# Tuning a minibinder against NikE, mutation by mutation

The target was the nickel transport ATP-binding protein NikE from Enterobacteriaceae.

Target sequence: MNLLSATGVSHDYPHHGRVLHAIHLAIAPGETVALLGRSGCGKSTLARMLVGLETPQHGDIAWRGTPLTALKGEAIGAFRRDIQLVFQDAFSAVNPRKTVREIVSEPLRHLLCLSREARARRVEEMLLAVDLAPSLLDKRPAQLSGGQLQRVCLARALAVRPQLLILDEAVSKSRSAAAGGDYRPAEASAGAV

Starting binder sequence: MLLIYAFHPGVRERPTLRQLRVISALTLEAVREIKEILREYEDEDGRIHIMRRPGRDPAEVLQ

Structure prediction before any mutation:
Amino acid sequence: MNLLSATGVSHDYPHHGRVLHAIHLAIAPGETVALLGRSGCGKSTLARMLVGLETPQHGDIAWRGTPLTALKGEAIGAFRRDIQLVFQDAFSAVNPRKTVREIVSEPLRHLLCLSREARARRVEEMLLAVDLAPSLLDKRPAQLSGGQLQRVCLARALAVRPQLLILDEAVSKSRSAAAGGDYRPAEASAGAV
Amino acid sequence: MLLIYAFHPGVRERPTLRQLRVISALTLEAVREIKEILREYEDEDGRIHIMRRPGRDPAEVLQ
């Protein structure tokens, strides 16, 4: 059974014409799929649609067989927890004024409603899971190596224990346009990206 | 590039801490491998191309 599917997904932008051309994609548990293409071919648009941030003009996207537009109540909350989007250009994907602790705890606050104490424990567990020392918790992105910050972004996404992870490399290639004034870190509602 | 990575931890289960460490390592390995492919990749027709990556199944290592 597929976790996520896109059927006939097409989309136009007024100044770019058609950017998504009848995309058909089905992802089963245990699969790894790569979507390739040049900058501007619609990969980031498709990523936003897959996590429910944008509705395609044509076609459908479904989670576990249910159209995203039909997810409500506990089902939409579960969806937002179970699918997470991670940008591989870690510096562009984080608020540079937040500490590692704040960055990793954000999805826990929005998606899991944990107590402050439970969140603190989970954040430490997640740093250990990505091989980072808890001593880094009060550091900010500029104080970390690129590899350390990449692991922080991964910890943020994995903290809610998702079932599907999307890593979007395209943001790094056009990051000044996407992040230049108004980017938001991946938040608890998978759709914040 | 988008890399989409679907875990198979079982219908009712969520990854344990040990399983998250394994998932993290596999994710970083996959990113590195795809970056090597992209270094040789030439832009084509402005369309998205879908490639299913043969390799490790994260769900099998979560047992």
């Amino acid at each position: 059974m597929n976790l996520l599917s896109a059927t006939g997904v097409s989309h136009d932008y007024p100044h770019h014409g058609r950017v998504l051309h009848a995309i058909h994609l089905a992802i089963a548990p245990g699969e790894t799929v790569a979507l390739l293409g040049r900058s501007g071919c619609g990969k980031s648009t498709l990523a936003r649609m897959l996590v429910g941030l944008e509705t395609p003009q044509h076609g459908d996207i479904a989670w576990r067989g249910t159209p995203l537009t039909a997810l409500k109540g506990e089902a939409i909350g579960a969806f937002r927890r179970d699918i997470q989007l991670v940008f591989q250009d870690a510096f562009s994907a984080v608020n540079p004024r937040k500490t590692v602790r704040e960055i990793v705890s954000e999805p826990l606050r929005h998606l899991l409603c944990l107590s402050r104490e439970a969140r603190a424990r989970r954040v430490e567990e997640m740093l250990l899971a990505v091989d980072l020392a808890p001593s880094l918790l009060d550091k900010r992105p500029a104080q970390l190596s690129g590899g350390q910050l990449q692991r922080v972004c991964l910890a943020r996404a994995l903290a809610v224990r998702p079932q599907l992870l999307i890593l979007d490399e395209a943001v790094s290639k056009s990051r000044s346009a996407a992040a230049g004034g108004d980017y938001r870190p991946a938040e608890a509602s998978a759709g914040a990206v | 590039m988008l890399l989409i990575y679907a875990f198979h931890p079982g219908v009712r289960e969520r990854p344990t801490l040990r399983q998250l460490r394994v998932i993290s390592a596999l994710t970083l390995e996959a990113v590195r491998e795809i970056k090597e492919i992209l270094r040789e990749y030439e832009d084509e027709d402005g369309r998205i191309h879908i490639m299913r990556r043969p390799g490790r199944d994260p769900a099998e290592v979560l047992q």

All structures and binding outcomes here were predicted by computation, not measured.

## Design 1: Leu2Tyr

According to the prediction, the Leu2Tyr variant bound about as well as the starting design. In the binder's first strand, tyrosine kept leucine's contacts, reached target Ser44 and Leu85, and hydrogen-bonded to target Asp168. The additions brought no clear benefit, so leucine stayed.

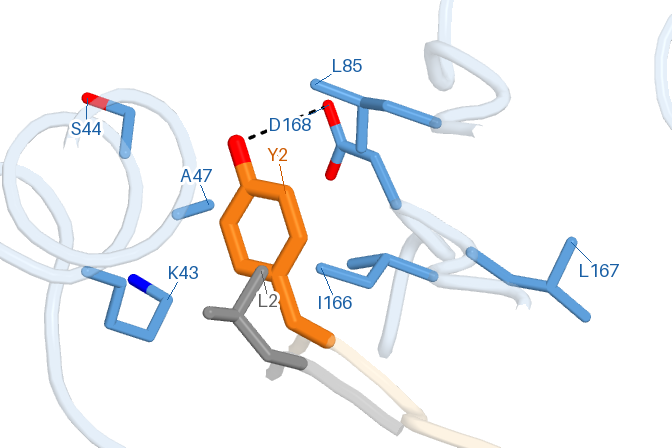
Leu2Tyr, with the old side chain gray, the new one orange, and target residues including Ser44, Leu85 and Asp168 blue. Each close-up shows one of several predicted models, with close polar atoms joined by dashes; the text follows the consensus of the predictions, so the two can differ.

## Design 2: Arg14Glu+Ile50Leu

Arg14Glu+Ile50Leu diminished predicted binding relative to the start and was dropped. Binder Arg14 had formed a salt bridge with target Asp82, which glutamate might repel, while binder Ile50 had rested against target Leu25 and Leu35. The variant could not be placed reliably on the target, leaving the cause uncertain.

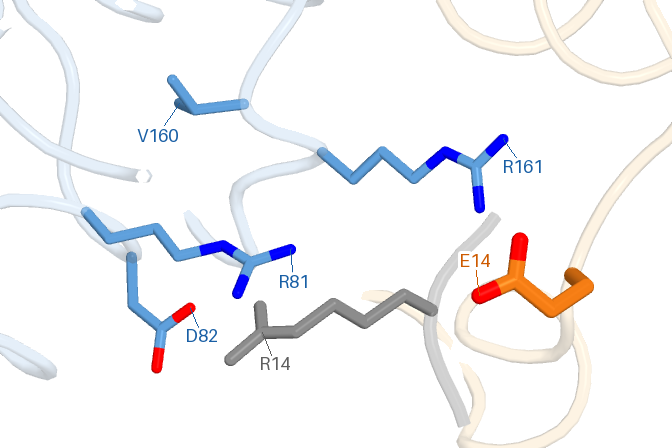
Arg14Glu, overlaid on the earlier design's pose, beside target Arg81, Asp82 and Arg161.

## Design 3: Arg12Trp

Applied to the starting design, Arg12Trp strongly favored predicted binding. The arginine in this binder loop had lacked a stable partner. Tryptophan lay against target Leu158, Arg161 and Pro162 and hydrogen-bonded to the backbone of the latter two. Its broad ring probably anchored the loop by covering nonpolar surface. This became the best design so far.

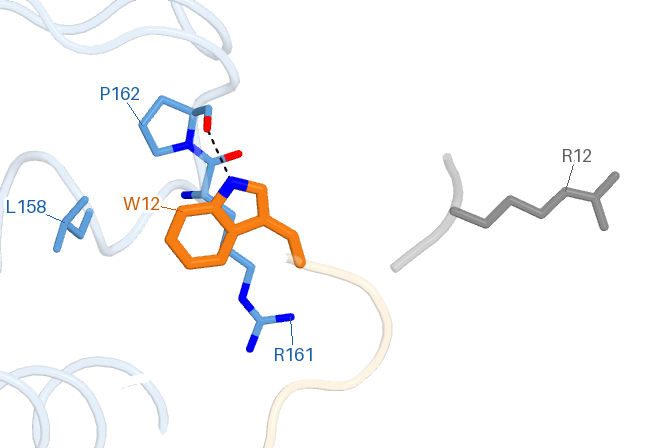
Arg12Trp beside target Leu158, Arg161 and Pro162, with the old binder overlaid on the new pose.

## Design 4: His8Tyr

His8Tyr left predicted binding level with the best design so far and was not kept. Either ring at this loop position touched only target Gly30, so the larger one apparently found nothing more to grip.

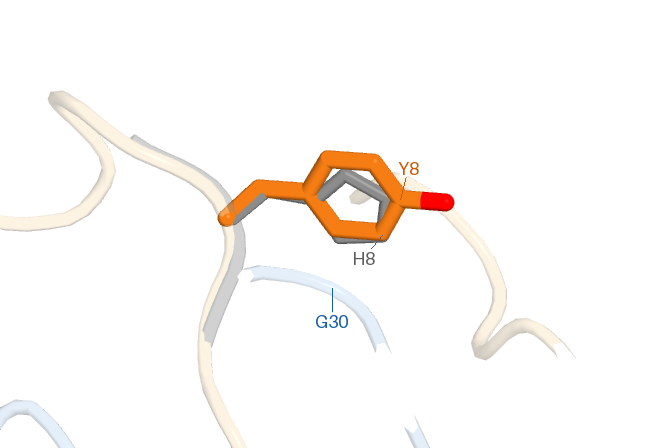
His8Tyr beside target Gly30.

## Design 5: Asp43Asn+Gly55Asn

With Asp43Asn+Gly55Asn installed, the binder was predicted to be superior, and both loop mutations were carried forward. Binder Asn55 kept glycine's backbone bond to target Gly30 and added hydrogen bonds to target Glu31 and Thr32. Position 43 largely lost its hold on target Arg38. Asn55 therefore seemed the likelier contributor, although neither mutation was tried alone.

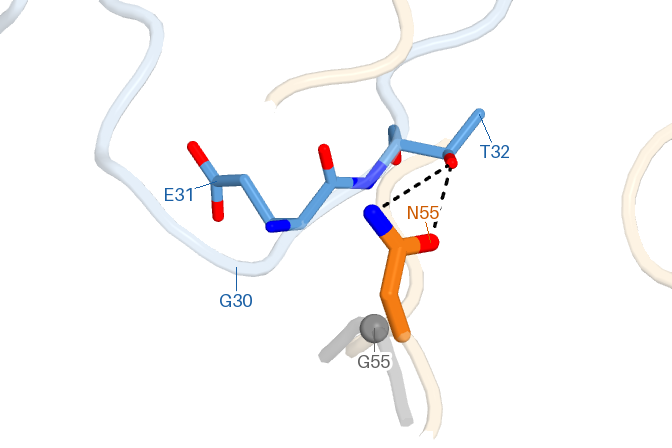
Gly55Asn beside target Gly30, Glu31 and Thr32.

## Design 6: Arg21Asn

The Arg21Asn variant reached parity in predicted affinity and was set aside. This binder helix position exchanged a hydrogen bond to the backbone of target Leu128 for bonds to target Ala129 and Asp131, apparently an even trade.

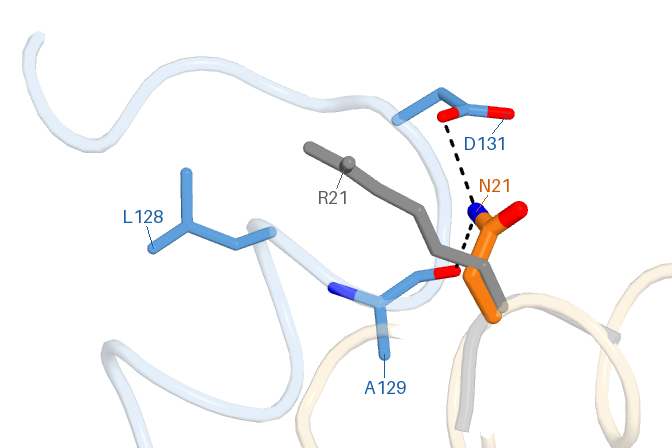
Arg21Asn beside target Leu128, Ala129 and Asp131.

## Design 7: Trp12Glu+Ser24Leu

The Trp12Glu+Ser24Leu variant was predicted to bind far worse than the best design so far and was discarded. Glutamate only grazed target Arg161, abandoning Leu158 and Pro162. In the binder helix, leucine replaced serine's hydrogen bond to target Ala129 with contacts to target Val130 and Leu154. Losing the tryptophan anchor was a plausible cause, though Leu24 may have contributed.

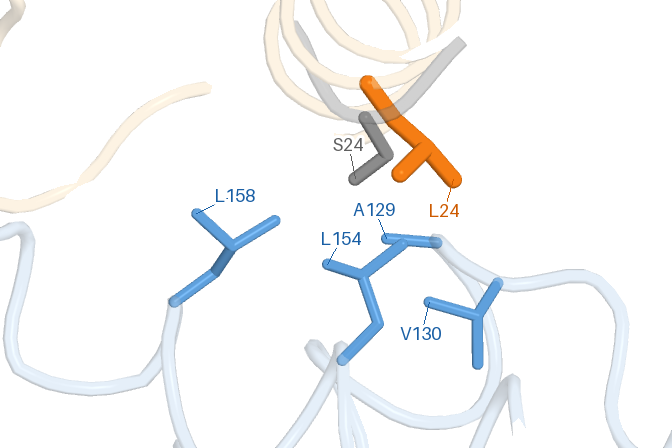
Ser24Leu beside target Ala129, Val130 and Leu154.

## Design 8: Ile34Phe+Lys35Ala

Ile34Phe+Lys35Ala was binding-neutral in the prediction and was not adopted. On the binder helix, phenylalanine kept contact with target Thr32 and added Ala34, while removing lysine broke a salt bridge to target Glu169. The effects may have cancelled, or both may have been small.

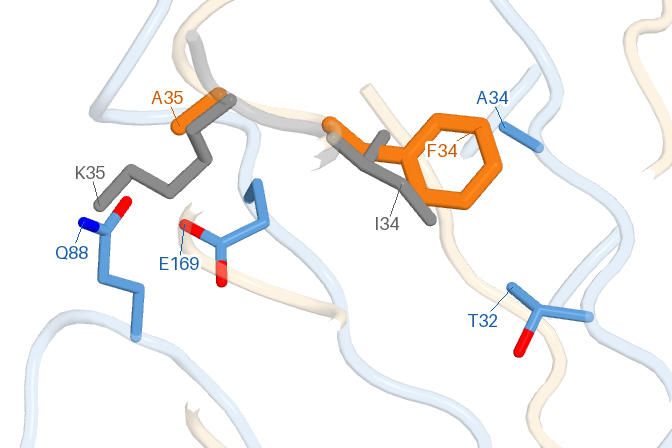
Ile34Phe+Lys35Ala beside target Thr32, Ala34 and Glu169.

## Design 9: Leu3Phe+Pro15Met

Leu3Phe+Pro15Met made a weaker predicted binder, so neither was kept. Phenylalanine retained the strand's backbone bond to target Leu167 but traded contact with target Glu169 for Ala34. Methionine touched target Arg161, as proline had. These contacts did not clearly explain the decline.

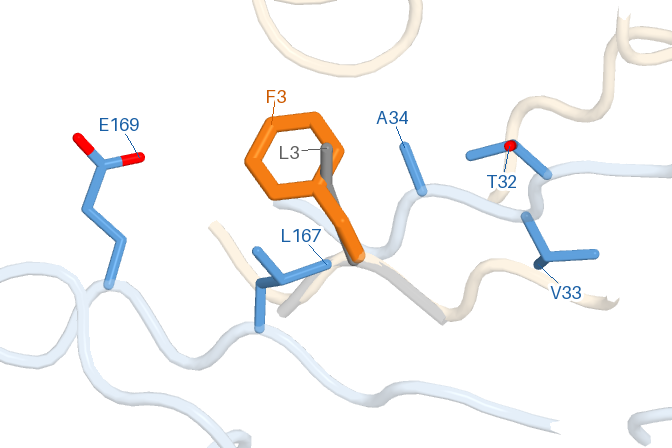
Leu3Phe beside target Ala34, Leu167 and Glu169.

## Design 10: Glu44Asn+Asn55Gln

With Glu44Asn+Asn55Gln in place, the binder was modelled as inferior, and the pair was dropped. Position 44 merely brushed target Arg38 before and after. Binder Gln55 still reached target Gly30 and Glu31 but lost the hydrogen bonds to Thr32, suggesting that the longer amide fitted this site less well.

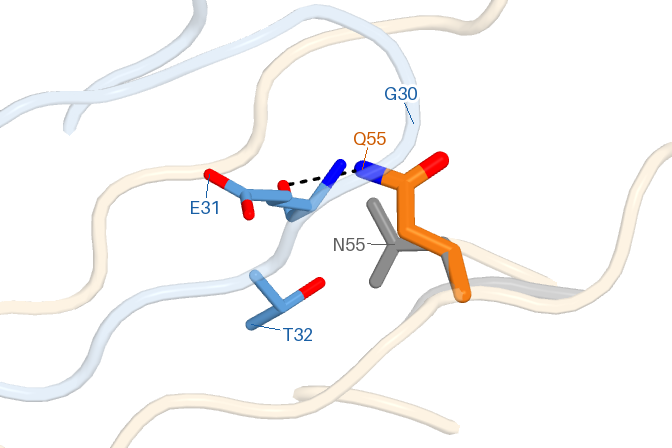
Asn55Gln beside target Gly30, Glu31 and Thr32.

## Design 11: Thr27Ile+Leu38Ala

Thr27Ile+Leu38Ala brought a gain in predicted affinity and became the best design so far. Threonine had scarcely reached target Leu154 and Leu165, whereas isoleucine nestled against target Leu158, Leu165 and Leu167, a patch suited to a nonpolar side chain. Farther along the binder helix, position 38 switched from target Leu36 to Val171. Either mutation could have helped.

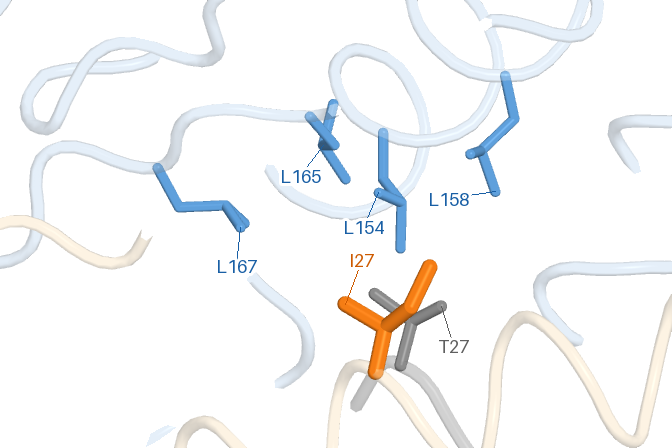
Thr27Ile among target Leu154, Leu158, Leu165 and Leu167.

## Design 12: Leu2Arg+Ile34Phe

By the prediction, Leu2Arg+Ile34Phe bound much like the best design so far, which was retained. Arginine gained a salt bridge to target Asp168 and a hydrogen bond to target Ser44, perhaps offset by losing target Ala47 and Ile166. Phenylalanine added contact with target Thr32.

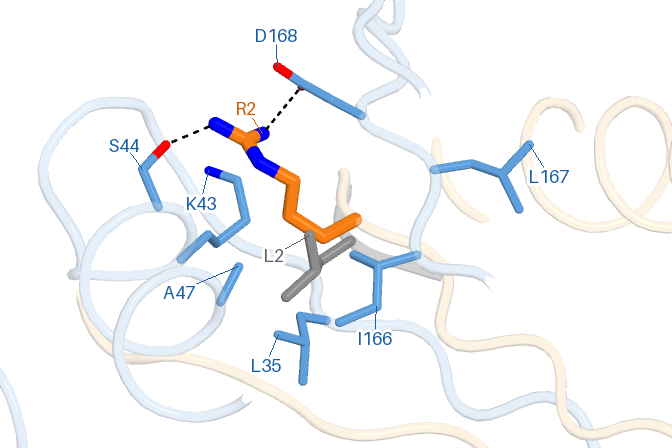
Leu2Arg beside target Ser44, Ala47, Ile166 and Asp168.

## Design 13: Trp12Met+Leu20Ile

Trp12Met+Leu20Ile preserved computed binding and was not carried forward. Methionine still covered target Arg161 and Pro162, though not Leu158, while position 20 moved from target Glu125 to Met126 and Ala129. Another large nonpolar residue could apparently serve at position 12, unless isoleucine compensated for a loss.

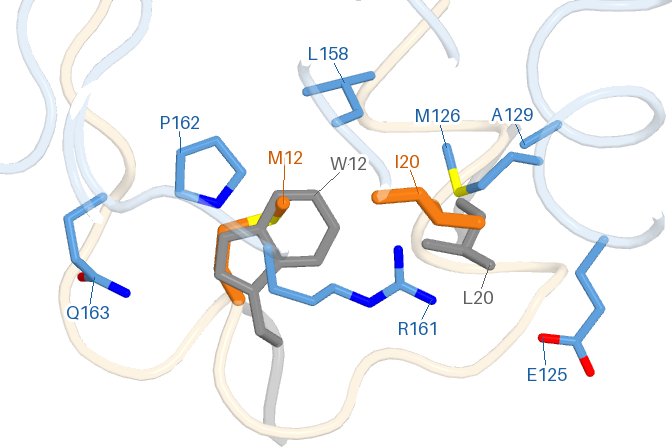
Trp12Met+Leu20Ile with target Glu125, Met126, Ala129, Arg161 and Pro162.

## Design 14: Arg21His+Glu44Lys

Applied to the best design so far, Arg21His+Glu44Lys was predicted to be neutral and was left out. Histidine stayed against target Ala129 without arginine's hydrogen bond to target Leu128, and lysine found no lasting partner. Neither position seemed to need its original charge.

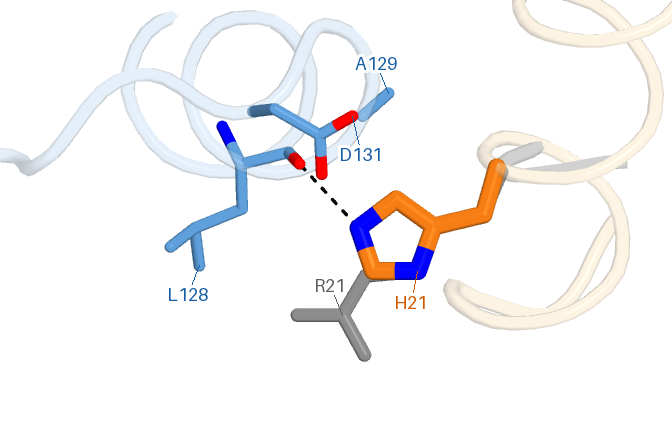
Arg21His beside target Leu128, Ala129 and Asp131.

## Design 15: Lys35Tyr

Lys35Tyr gave an equally good predicted binder, and lysine stayed. Tyrosine gave up the salt bridge with target Glu169 and leaned on target Val171, again suggesting that the bridge was dispensable.

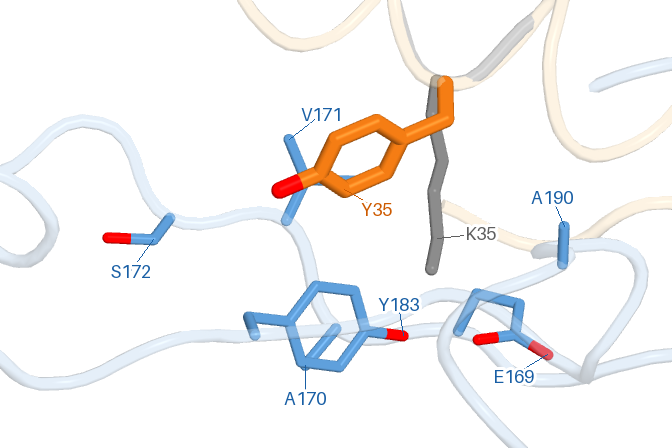
Lys35Tyr beside target Glu169 and Val171.

## Design 16: Tyr5Ala

With Tyr5Ala installed, the binder was expected to be inferior, so tyrosine was retained. Both residues made the same backbone bond to target Leu165, so direct contacts did not explain the result. Nearby, binder Ile4 lost target Leu25 and binder Phe7 lost target Leu164, hinting that the ring supported its neighbors.

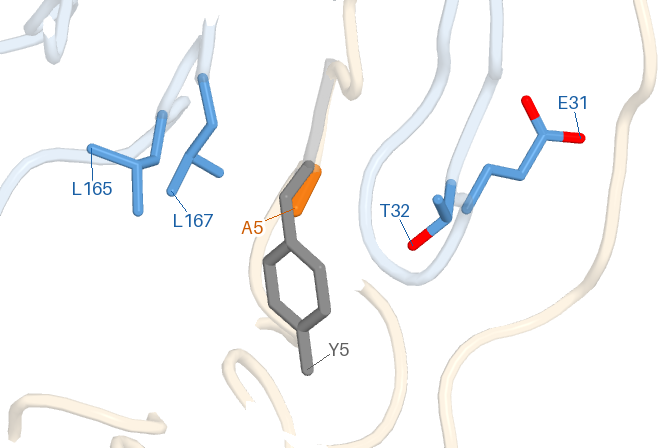
Tyr5Ala beside target Thr32, Leu165 and Leu167.

## Design 17: Glu44Ile

Glu44Ile yielded parity in predicted affinity and was not kept. Glutamate had only skimmed target Arg38, and isoleucine made no consistent contact, as might be expected at the rim of an interface.

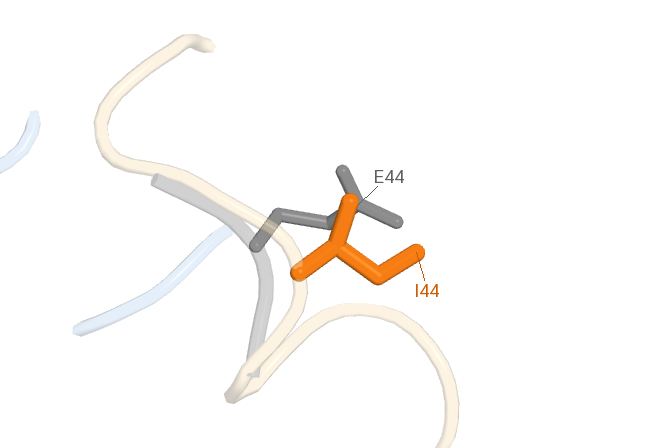
Glu44Ile, with no target residue close enough to be drawn.

## The best design and what the predictions favored

The best design overall carried Arg12Trp+Thr27Ile+Leu38Ala+Asp43Asn+Gly55Asn. It was predicted to bind far better than the start, with a confidently modelled interface.

Final binder sequence: MLLIYAFHPGVWERPTLRQLRVISALILEAVREIKEIAREYENEDGRIHIMRRPNRDPAEVLQ

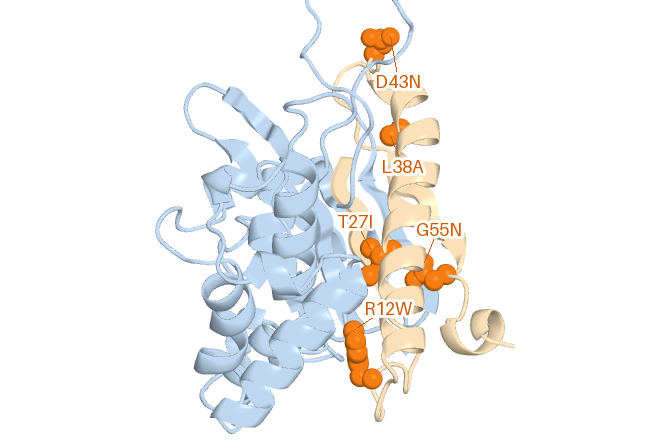
The final complex, with the target pale blue, the binder pale orange, and side chains that differ from the start as orange spheres.

The modelled interface rested on backbone pairing: binder residues 1–7 and 49–53 bonded along target stretches 30–36 and, for the former, 163–169. Binder Leu3, Ile4 and Phe7 added nonpolar packing.

On that foundation, the predictions most clearly favored a large nonpolar side chain at binder position 12, against target Arg161 and Pro162. They also favored Asn55, hydrogen-bonding to target Thr32, and Ile27, against the target's leucine patch, though these arrived together with Asn43 and Ala38, respectively. Binder positions 2, 8, 21, 34 and 35 tolerated the replacements tried, as did 44 with lysine or isoleucine, and an extra hydrogen bond or salt bridge did not guarantee a gain.

The predictions argued against trimming binder Tyr5 to alanine. From paired mutations only, they also cautioned against glutamate at 12 or 14, glutamine at 55, and Leu3Phe+Pro15Met.